# A minibinder for a Bifidobacterium GH36 C-terminal domain-containing protein

The target was a GH36 C-terminal domain-containing protein from Bifidobacterium.

Target sequence: IAQWIAWYKQERAFLHSGRVVRLDVTDPGVMAHGVVADDASRAIIAHVQYEESPSNRGVWLRVPGLDPKARYRLRWAGPVAEDPEDVLREASRRDWDPLPESGPLGPDATITGAALGTIGVRIPRCHPETIRLIEIVRV

Starting binder sequence: NHLARNAADEMRGLLLTIYQAMEKRGVDMEKILSWAEKVMSLIDRLRKAETEDEMRELLREIQREMRKFMRENSH

Modelled complex:
């Protein structure tokens, strides 16, 4: 709880200061938007699943406005993103792809801004009324 | 068309895999990006395909481009 409040307060300034982006999404039950730093040093993207998805595969998110030649690490954000009980529950869902550990590309993986802007990353399907936060940080 | 959308998603996943593999091999980034943009254009068309013939032709072209790129940057 204290960790959640601290995280929100820390990120609040960034969320209000960066460039707001809305990402194109092909799933009618998903909305994706976020904030990209003016200097392309980081972004926070919210993937909001507000209705049941017609597909098991999730959606691809392309993130505009990052530095094409820079490399980035992606991680699930939020104070409880790494709760072992929640991660195990998500991974055990029978008909859906498992949630990658640490972030959309898994642990230790990096990707260039060019690839993020051109191809994007896949966010696995999630239940309705779920928000997944992704932090993207230049490495 | 559900089939077209699924096929496009599969090709997009493969594209990212090849993209990153070529980065690891040290292939020139501008070359990889130019190629990736070409393939993404085909994938976007595939996603919007309305006939089986259209799907088949786009899949064939995408796979040809991928095999060509991998062959050209394999040593």
């Amino acid at each position: 709880i204290a960790q959640w409040i601290a995280w929100y307060k820390q990120e609040r300034a960034f969320l209000h200061s960066g460039r707001v982006v809305r990402l194109d999404v092909t799933d009618p039950g998903v909305m994706a938007h976020g904030v990209v730093a003016d200097d392309a040093s980081r972004a926070i993207i919210a993937h909001v699943q507000y209705e049941e998805s017609p597909s098991n595969r999730g959606v691809w998110l392309r993130v505009p406005g990052l530095d094409p030649k820079a490399r980035y690490r992606l991680r699930w954000a939020g104070p409880v993103a790494e709760d072992p009980e929640d991660v195990l529950r998500e991974a055990s869902r029978r008909d859906w792809d498992p949630l990658p550990e640490s972030g959309p590309l898994g642990p230790d993986a990096t990707i260039t801004g060019a690839a993020l802007g051109t191809i994007g990353v896949r966010i696995p399907r999630c239940h309705p009324e779920t928000i997944r936060l992704i932090e993207i940080v230049r490495v | 068309n559900h089939l077209a959308r699924n096929a496009a998603d599969e090709m997009r996943g493969l594209l990212l895999t090849i993209y990153q593999a070529m980065e690891k091999r040290g292939v020139d980034m501008e070359k990889i990006l130019s190629w990736a943009e070409k393939v993404m254009s085909l994938i976007d068309r595939l996603r919007k395909a309305e006939t089986e013939d259209e799907m088949r032709e786009l899949l064939r072209e995408i796979q040809r481009e991928m095999r060509k790129f991998m062959r050209e940057n394999s040593h």

Every structure and outcome here reflects a computational prediction of the interface, not a laboratory measurement.

## Glu10Leu, Gly13Glu, Glu37Phe and Asp44Tyr

On the binder's first helix, Glu10 formed a salt bridge with target Arg57, and Gly13 grazed target Trp60. On its second, Glu37 and Asp44 brushed target Thr118 and Arg62, respectively. The candidate greatly underperformed the starting design in silico. It had no reliable placement, perhaps owing to the lost charge pair or added bulk, and the start remained the incumbent.

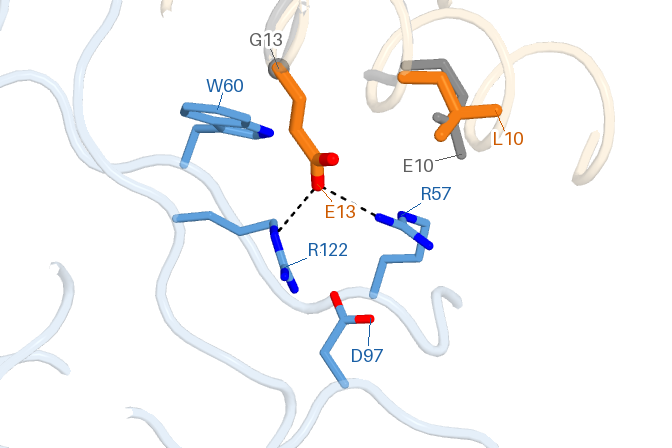
Gly13Glu and Glu10Leu, with old side chains gray, new ones orange, and target Arg57, Trp60, Asp97 and Arg122 blue. These views use one predicted model apiece and draw its polar contacts as dashes; the description keeps to bonds found in a majority of the models.

## Asn6Lys, Tyr19Val, Ala36His and Met40Gln

Binder Tyr19 and Met40 rested on the target helix bearing Ala115, Thr118 and Ile119, which binder Ala36 skimmed. Binder Asn6 lightly touched target Arg57. Predicted binding was far worse, and the incumbent stayed. No dependable pose emerged, possibly because a smaller residue at 19 and polar ones at 36 and 40 covered that helix poorly.

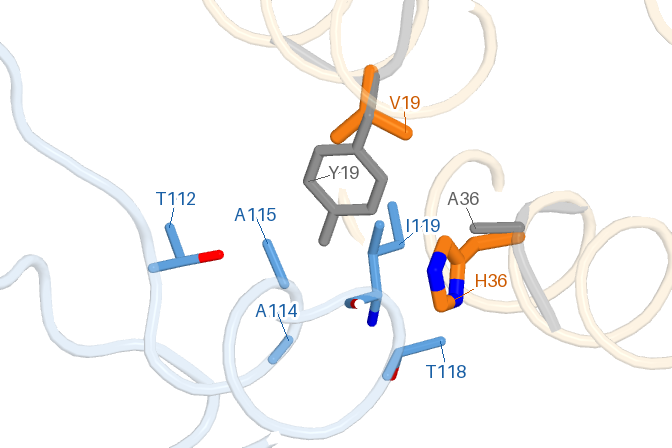
Tyr19Val and Ala36His, overlaid on the incumbent's pose, with target Ala115, Thr118 and Ile119.

## Tyr19Asp, Gln20Glu, Glu23Asp and Arg47Pro

Beside the binder's Tyr19, its Gln20 hydrogen-bonded to the backbone of target Thr110, while its Glu23 paired with target Arg71 and hydrogen-bonded to target Thr112. On the second helix, binder Arg47 hydrogen-bonded to target Thr26. These substitutions were computed to be highly unfavorable and were dropped. The pose was uncertain, but carboxylates near a nonpolar patch and proline within a helix were both plausible liabilities.

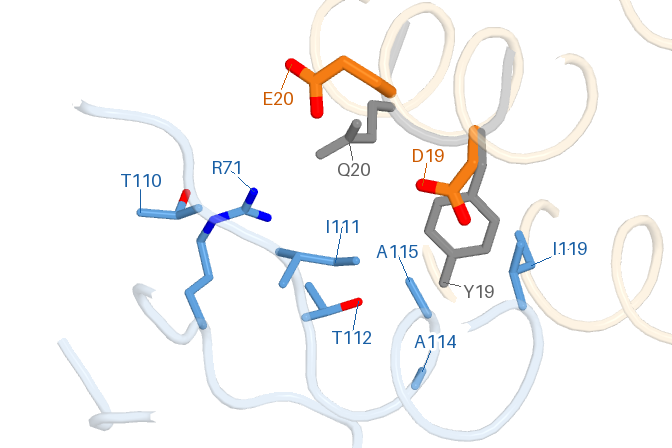
Tyr19Asp and Gln20Glu, overlaid on the incumbent's pose, with target Arg71, Thr110, Ala115 and Ile119.

## Glu10Tyr

This candidate changed only binder Glu10, the partner of Arg57 in a target loop. The modelled interface deteriorated sharply, and glutamate was retained. The binder no longer docked convincingly. Tyrosine, like the earlier leucine, cannot supply a negative charge, which suggested that the starting design depended on an acid here.

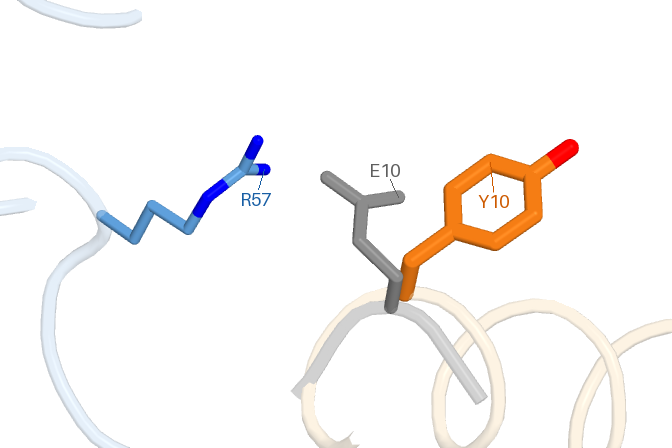
Glu10Tyr with target Arg57.

## Arg12Ile, Met29Val, Leu33Tyr and Met40Asn

Binder Arg12 lay against target Trp60 and Ile119, hydrogen-bonding to the latter's backbone close to target Arg62. Along the binder's second helix, Met29 met target Lys69, Leu33 met target Ala114 and Thr118, and Met40 met target Thr118 and Ile119. The candidate was predicted to bind much worse and was discarded. Without a trustworthy pose, loss of the hydrogen bond could not be separated from disturbed packing.

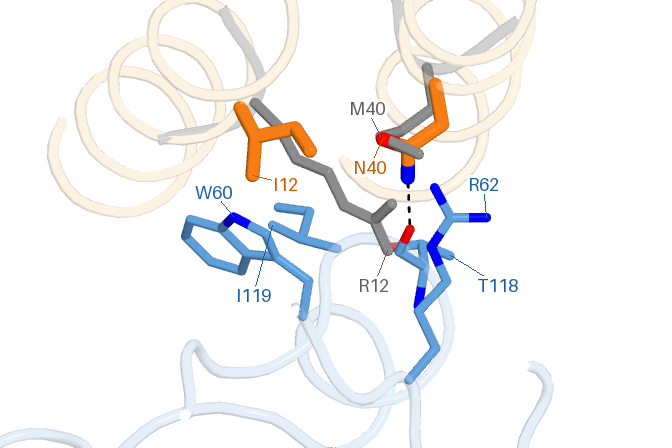
Arg12Ile and Met40Asn with target Trp60, Arg62, Thr118 and Ile119.

## Leu16Trp and Met29Val

Leu16, on the binder's first helix, nestled against target Trp60 and Ile119, while binder Met29 touched target Lys69. The pair underperformed severely in silico, leaving the incumbent in place. No clear binding mode remained. Tryptophan may have been too large for the leucine's space, although the valine could also have contributed.

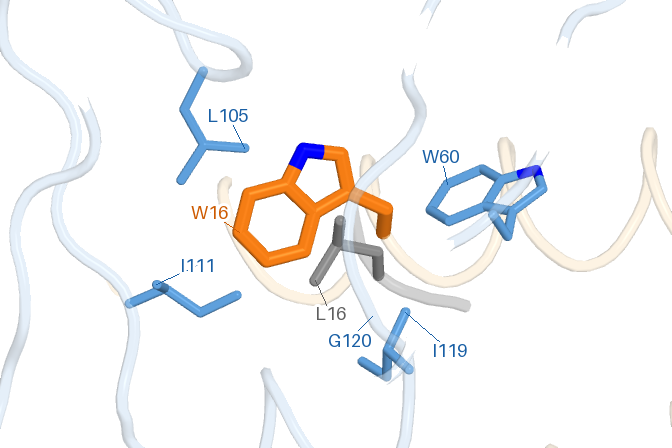
Leu16Trp with target Trp60, Leu105, Ile111 and Ile119.

## Asp44Glu

Asp44, on the binder's second helix, made only glancing contact with target Arg62. With glutamate the modelled interface improved, and this candidate became the incumbent. Glu44 formed a salt bridge with that arginine, probably because an extra methylene brought the same charge within easier reach.

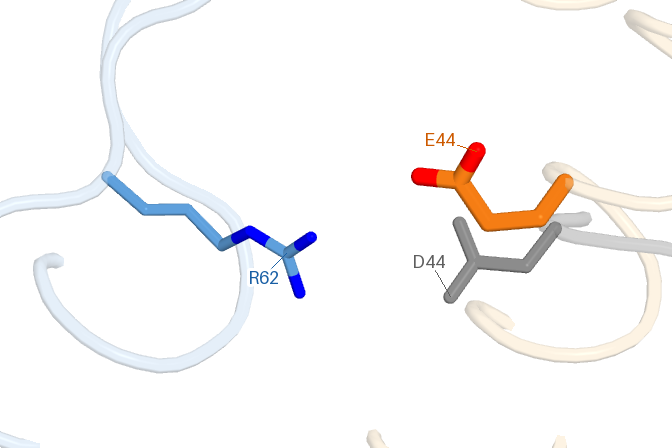
Asp44Glu with target Arg62.

## Gly13Asp and Leu16Val

In the new incumbent, Gly13 sat at the edge of target Trp60, and Leu16 leaned on target Ile119. Replacing both was computed to be strongly unfavorable, so neither change was kept. The binder's placement became uncertain. Valine may have underfilled the site, while aspartate, like glutamate before it, may have crowded a charge against the target's tryptophan.

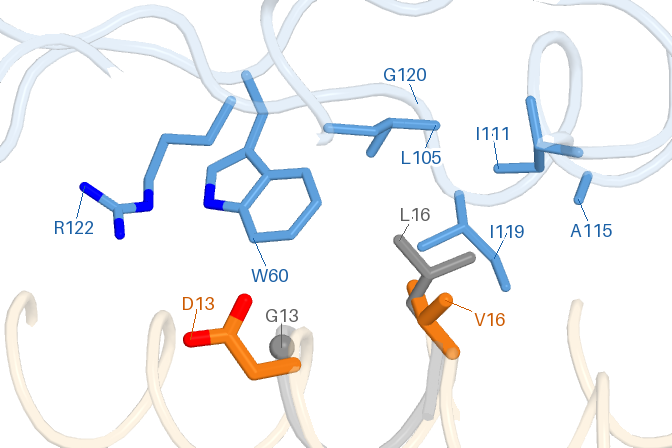
Leu16Val and Gly13Asp with target Trp60, Ile111, Ile119 and Arg122.

## Met29Gln

Binder Met29 lay along Pro68 and Lys69 in a target loop. Predicted binding was essentially unchanged, and the incumbent kept its methionine. Gln29 made no persistent contact with the target, suggesting that this loop contact contributed little.

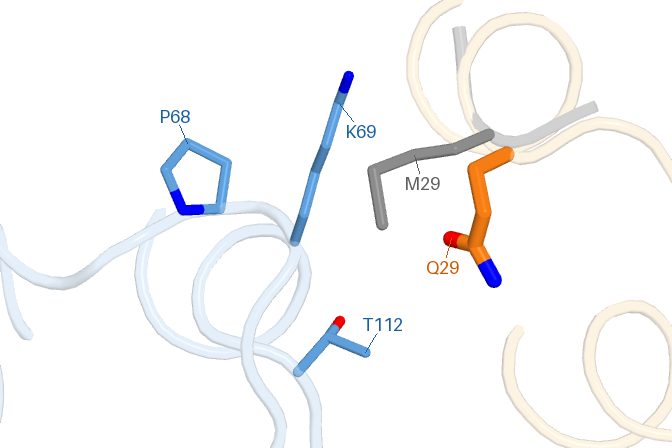
Met29Gln with target Pro68, Lys69 and Thr112.

## Asn6Leu and Glu37Asp

Binder Asn6 now rested against target Arg57, whereas binder Glu37 scarcely reached target Thr118. The candidate underperformed by a wide margin in silico and was set aside. It yielded no reliable pose to explain the loss. Leucine may have suited the polar target loop poorly, but neither substitution was tested alone.

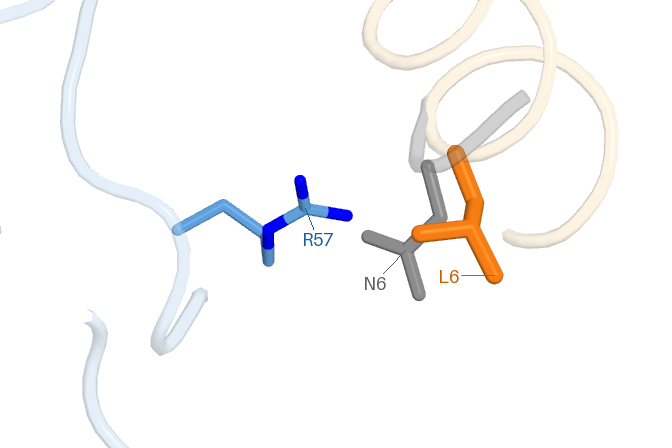
Asn6Leu with target Arg57.

## Asp9Asn, Arg12Gln, Met22Tyr and Glu37Arg

Binder Arg12 engaged target Trp60 and Ile119 but sat near the like charge of target Arg62. Binder Asp9 grazed target Arg57 and Trp60, binder Glu37 grazed target Thr118, and binder Met22 had no lasting partner. This combination was predicted to bind better, and all four substitutions entered the incumbent.

Gln12 preserved the contact with target Trp60 and the hydrogen bond to the target's Ile119 backbone, while Asn9 settled against target Arg57. Tyr22 stayed off the interface and Arg37 at its fringe. Binder Leu16 regained target Trp60 and binder Met40 reached target Arg62, although the binder's Glu44 salt bridge and Arg47 hydrogen bond disappeared. Relief of repulsion at position 12 was a plausible contributor, though it was not isolated.

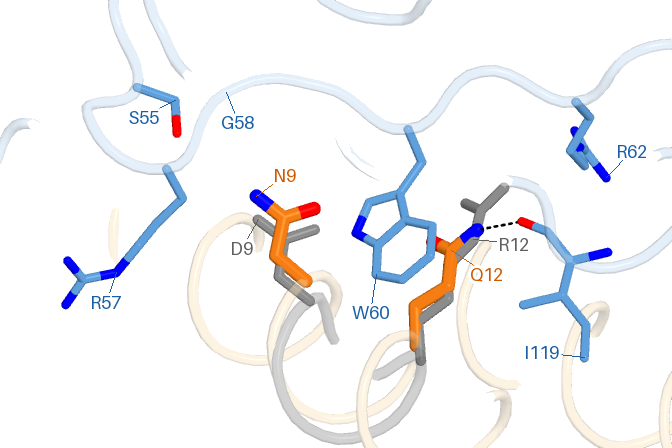
Arg12Gln and Asp9Asn with target Arg57, Trp60, Arg62 and Ile119.

## Gln12Arg and Arg37Glu

Two binder residues reverted: Gln12, which contacted target Trp60 and the Ile119 backbone, and Arg37, which skimmed target Thr118. The modelled interface deteriorated greatly, and the incumbent stood. Arg12 recovered its former contacts and its proximity to target Arg62, which binder Met40 ceased to touch. Glu37 remained marginal. At least one of the reverted positions therefore mattered, with repulsion between the arginines the more evident explanation.

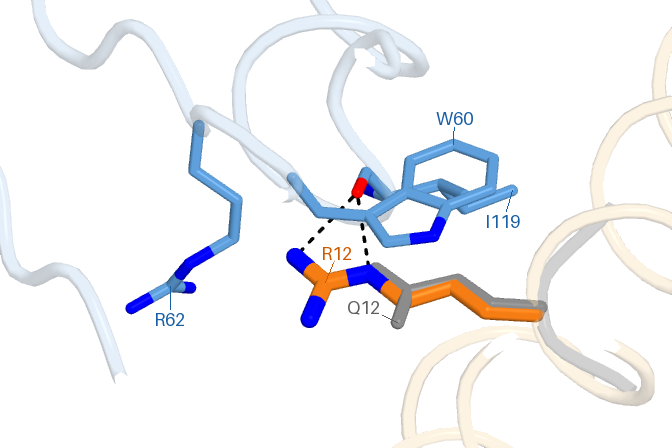
Gln12Arg with target Trp60, Arg62 and Ile119.

## Leu15Phe, Gln20His, Met29Gln and Met40Ser

Binder Leu15 and Met40 both pressed on target Ile119, the methionine also spanning target Arg62 and Thr118. Binder Gln20 bonded to the target's Thr110 backbone, and binder Met29 met target Pro68 and Lys69. Computed to be very unfavorable, the set was not adopted. No settled pose was found. Since Met29Gln alone had been neutral earlier, the likelier causes were disrupted packing around target Ile119 or loss of the hydrogen bond.

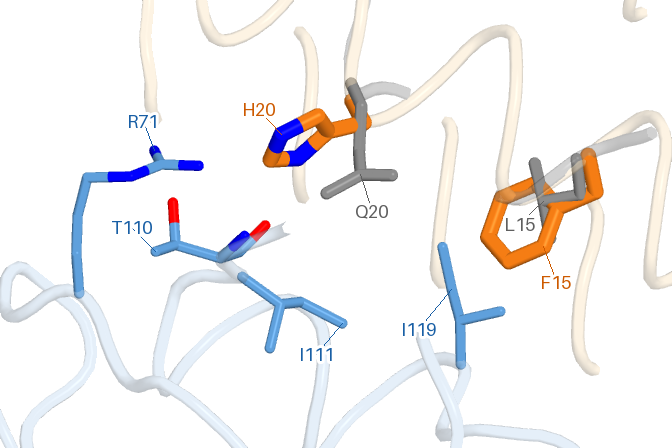
Gln20His and Leu15Phe, overlaid on the incumbent's pose, with target Arg71, Thr110, Ile111 and Ile119.

## Arg5Thr, Asn9Thr, Ala36Val and Glu44Asp

Binder Asn9 contacted target Arg57, and binder Ala36 contacted target Ile119. The binder's Arg5 only brushed target Pro54, as its Glu44 did target Thr26 and Arg62. The candidate underperformed in silico and was not carried forward.

Thr9 added packing and a backbone hydrogen bond with target Trp60, Asp44 paired with target Arg62, Val36 still met target Ile119, and Thr5 grazed target Ser55. Other gains included a salt bridge from binder Glu10 to target Arg122, while binder Met29 lost target Lys69. These mostly richer contacts did not explain the decline.

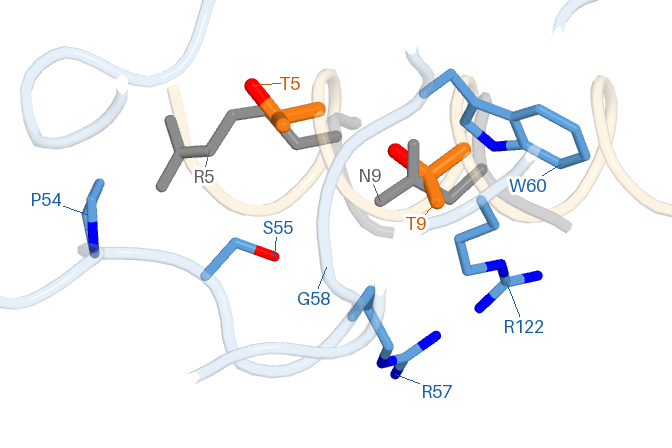
Asn9Thr and Arg5Thr with target Pro54, Ser55, Arg57 and Trp60.

## Asn9Glu

Asn9, on the binder's first helix, lay against target Arg57. The substitution was computed to be about neutral, so asparagine stayed. Glu9 hydrogen-bonded to target Trp60 instead, apparently exchanging one contact for another of similar worth.

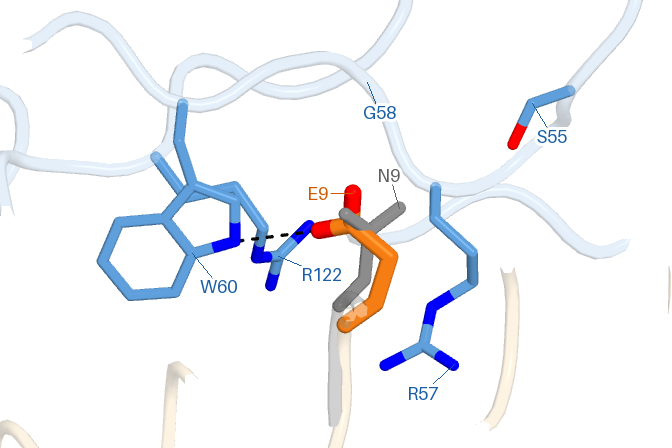
Asn9Glu with target Arg57 and Trp60.

## Leu14Arg and Trp35Phe

Neither Leu14 on the binder's first helix nor Trp35 on its second had sustained contact with the target. The candidate was predicted to bind better and became the incumbent. Arg14 and Phe35 also stayed clear of the target, so contacts offered no explanation. An effect on the binder's own fold or surface was possible.

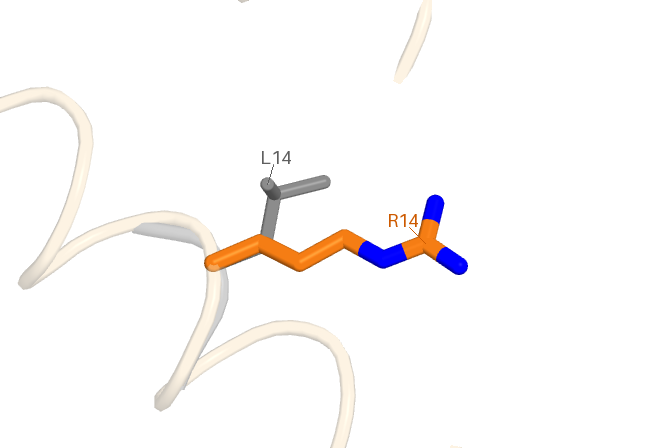
Leu14Arg, with no target residue near enough to be drawn.

## The resulting design

The best design combined Asp9Asn, Arg12Gln, Leu14Arg, Met22Tyr, Trp35Phe, Glu37Arg and Asp44Glu. It far outperformed the start in silico, and its interface was predicted with confidence.

Final binder sequence: NHLARNAANEMQGRLLTIYQAYEKRGVDMEKILSFARKVMSLIERLRKAETEDEMRELLREIQREMRKFMRENSH

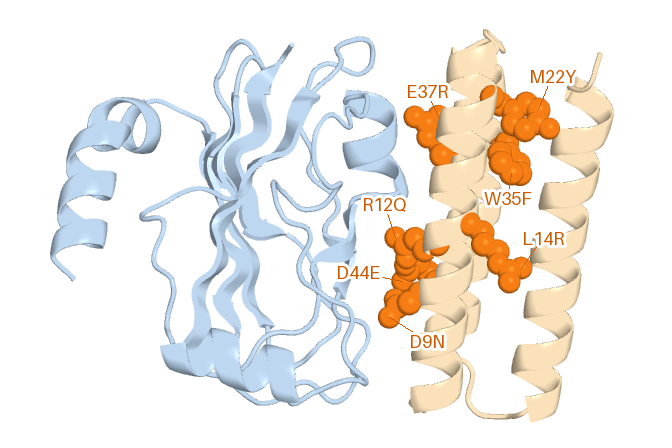
The final complex, with the target pale blue, the binder pale orange and side chains differing from the start as orange spheres.

## What the predictions favored

The predictions favored nonpolar cover for the target helix around Ile119, supplied by binder Leu15, Leu16, Tyr19, Leu33, Ala36 and Met40. Every candidate that changed size or polarity there fared worse, though always alongside other substitutions. Polar contacts bordered this patch: binder Gln20 with the target's Thr110 backbone, binder Glu23 with target Arg71 and Thr112, and binder Asn6 with target Ser55.

At binder position 12, a neutral hydrogen-bond donor appeared preferable to arginine beside target Arg62, although that exchange was never separated from position 37. Glutamate was favored at binder positions 10 and 44 when each was tested alone, even though neither salt bridge persisted in the final model. Positions 9 and 29 tolerated glutamate and glutamine, respectively. The changes to avoid, on this computed evidence, were removing the acid at 10 and, less certainly, placing an acid at 13, restoring positive charge at 12 or reshaping the nonpolar patch.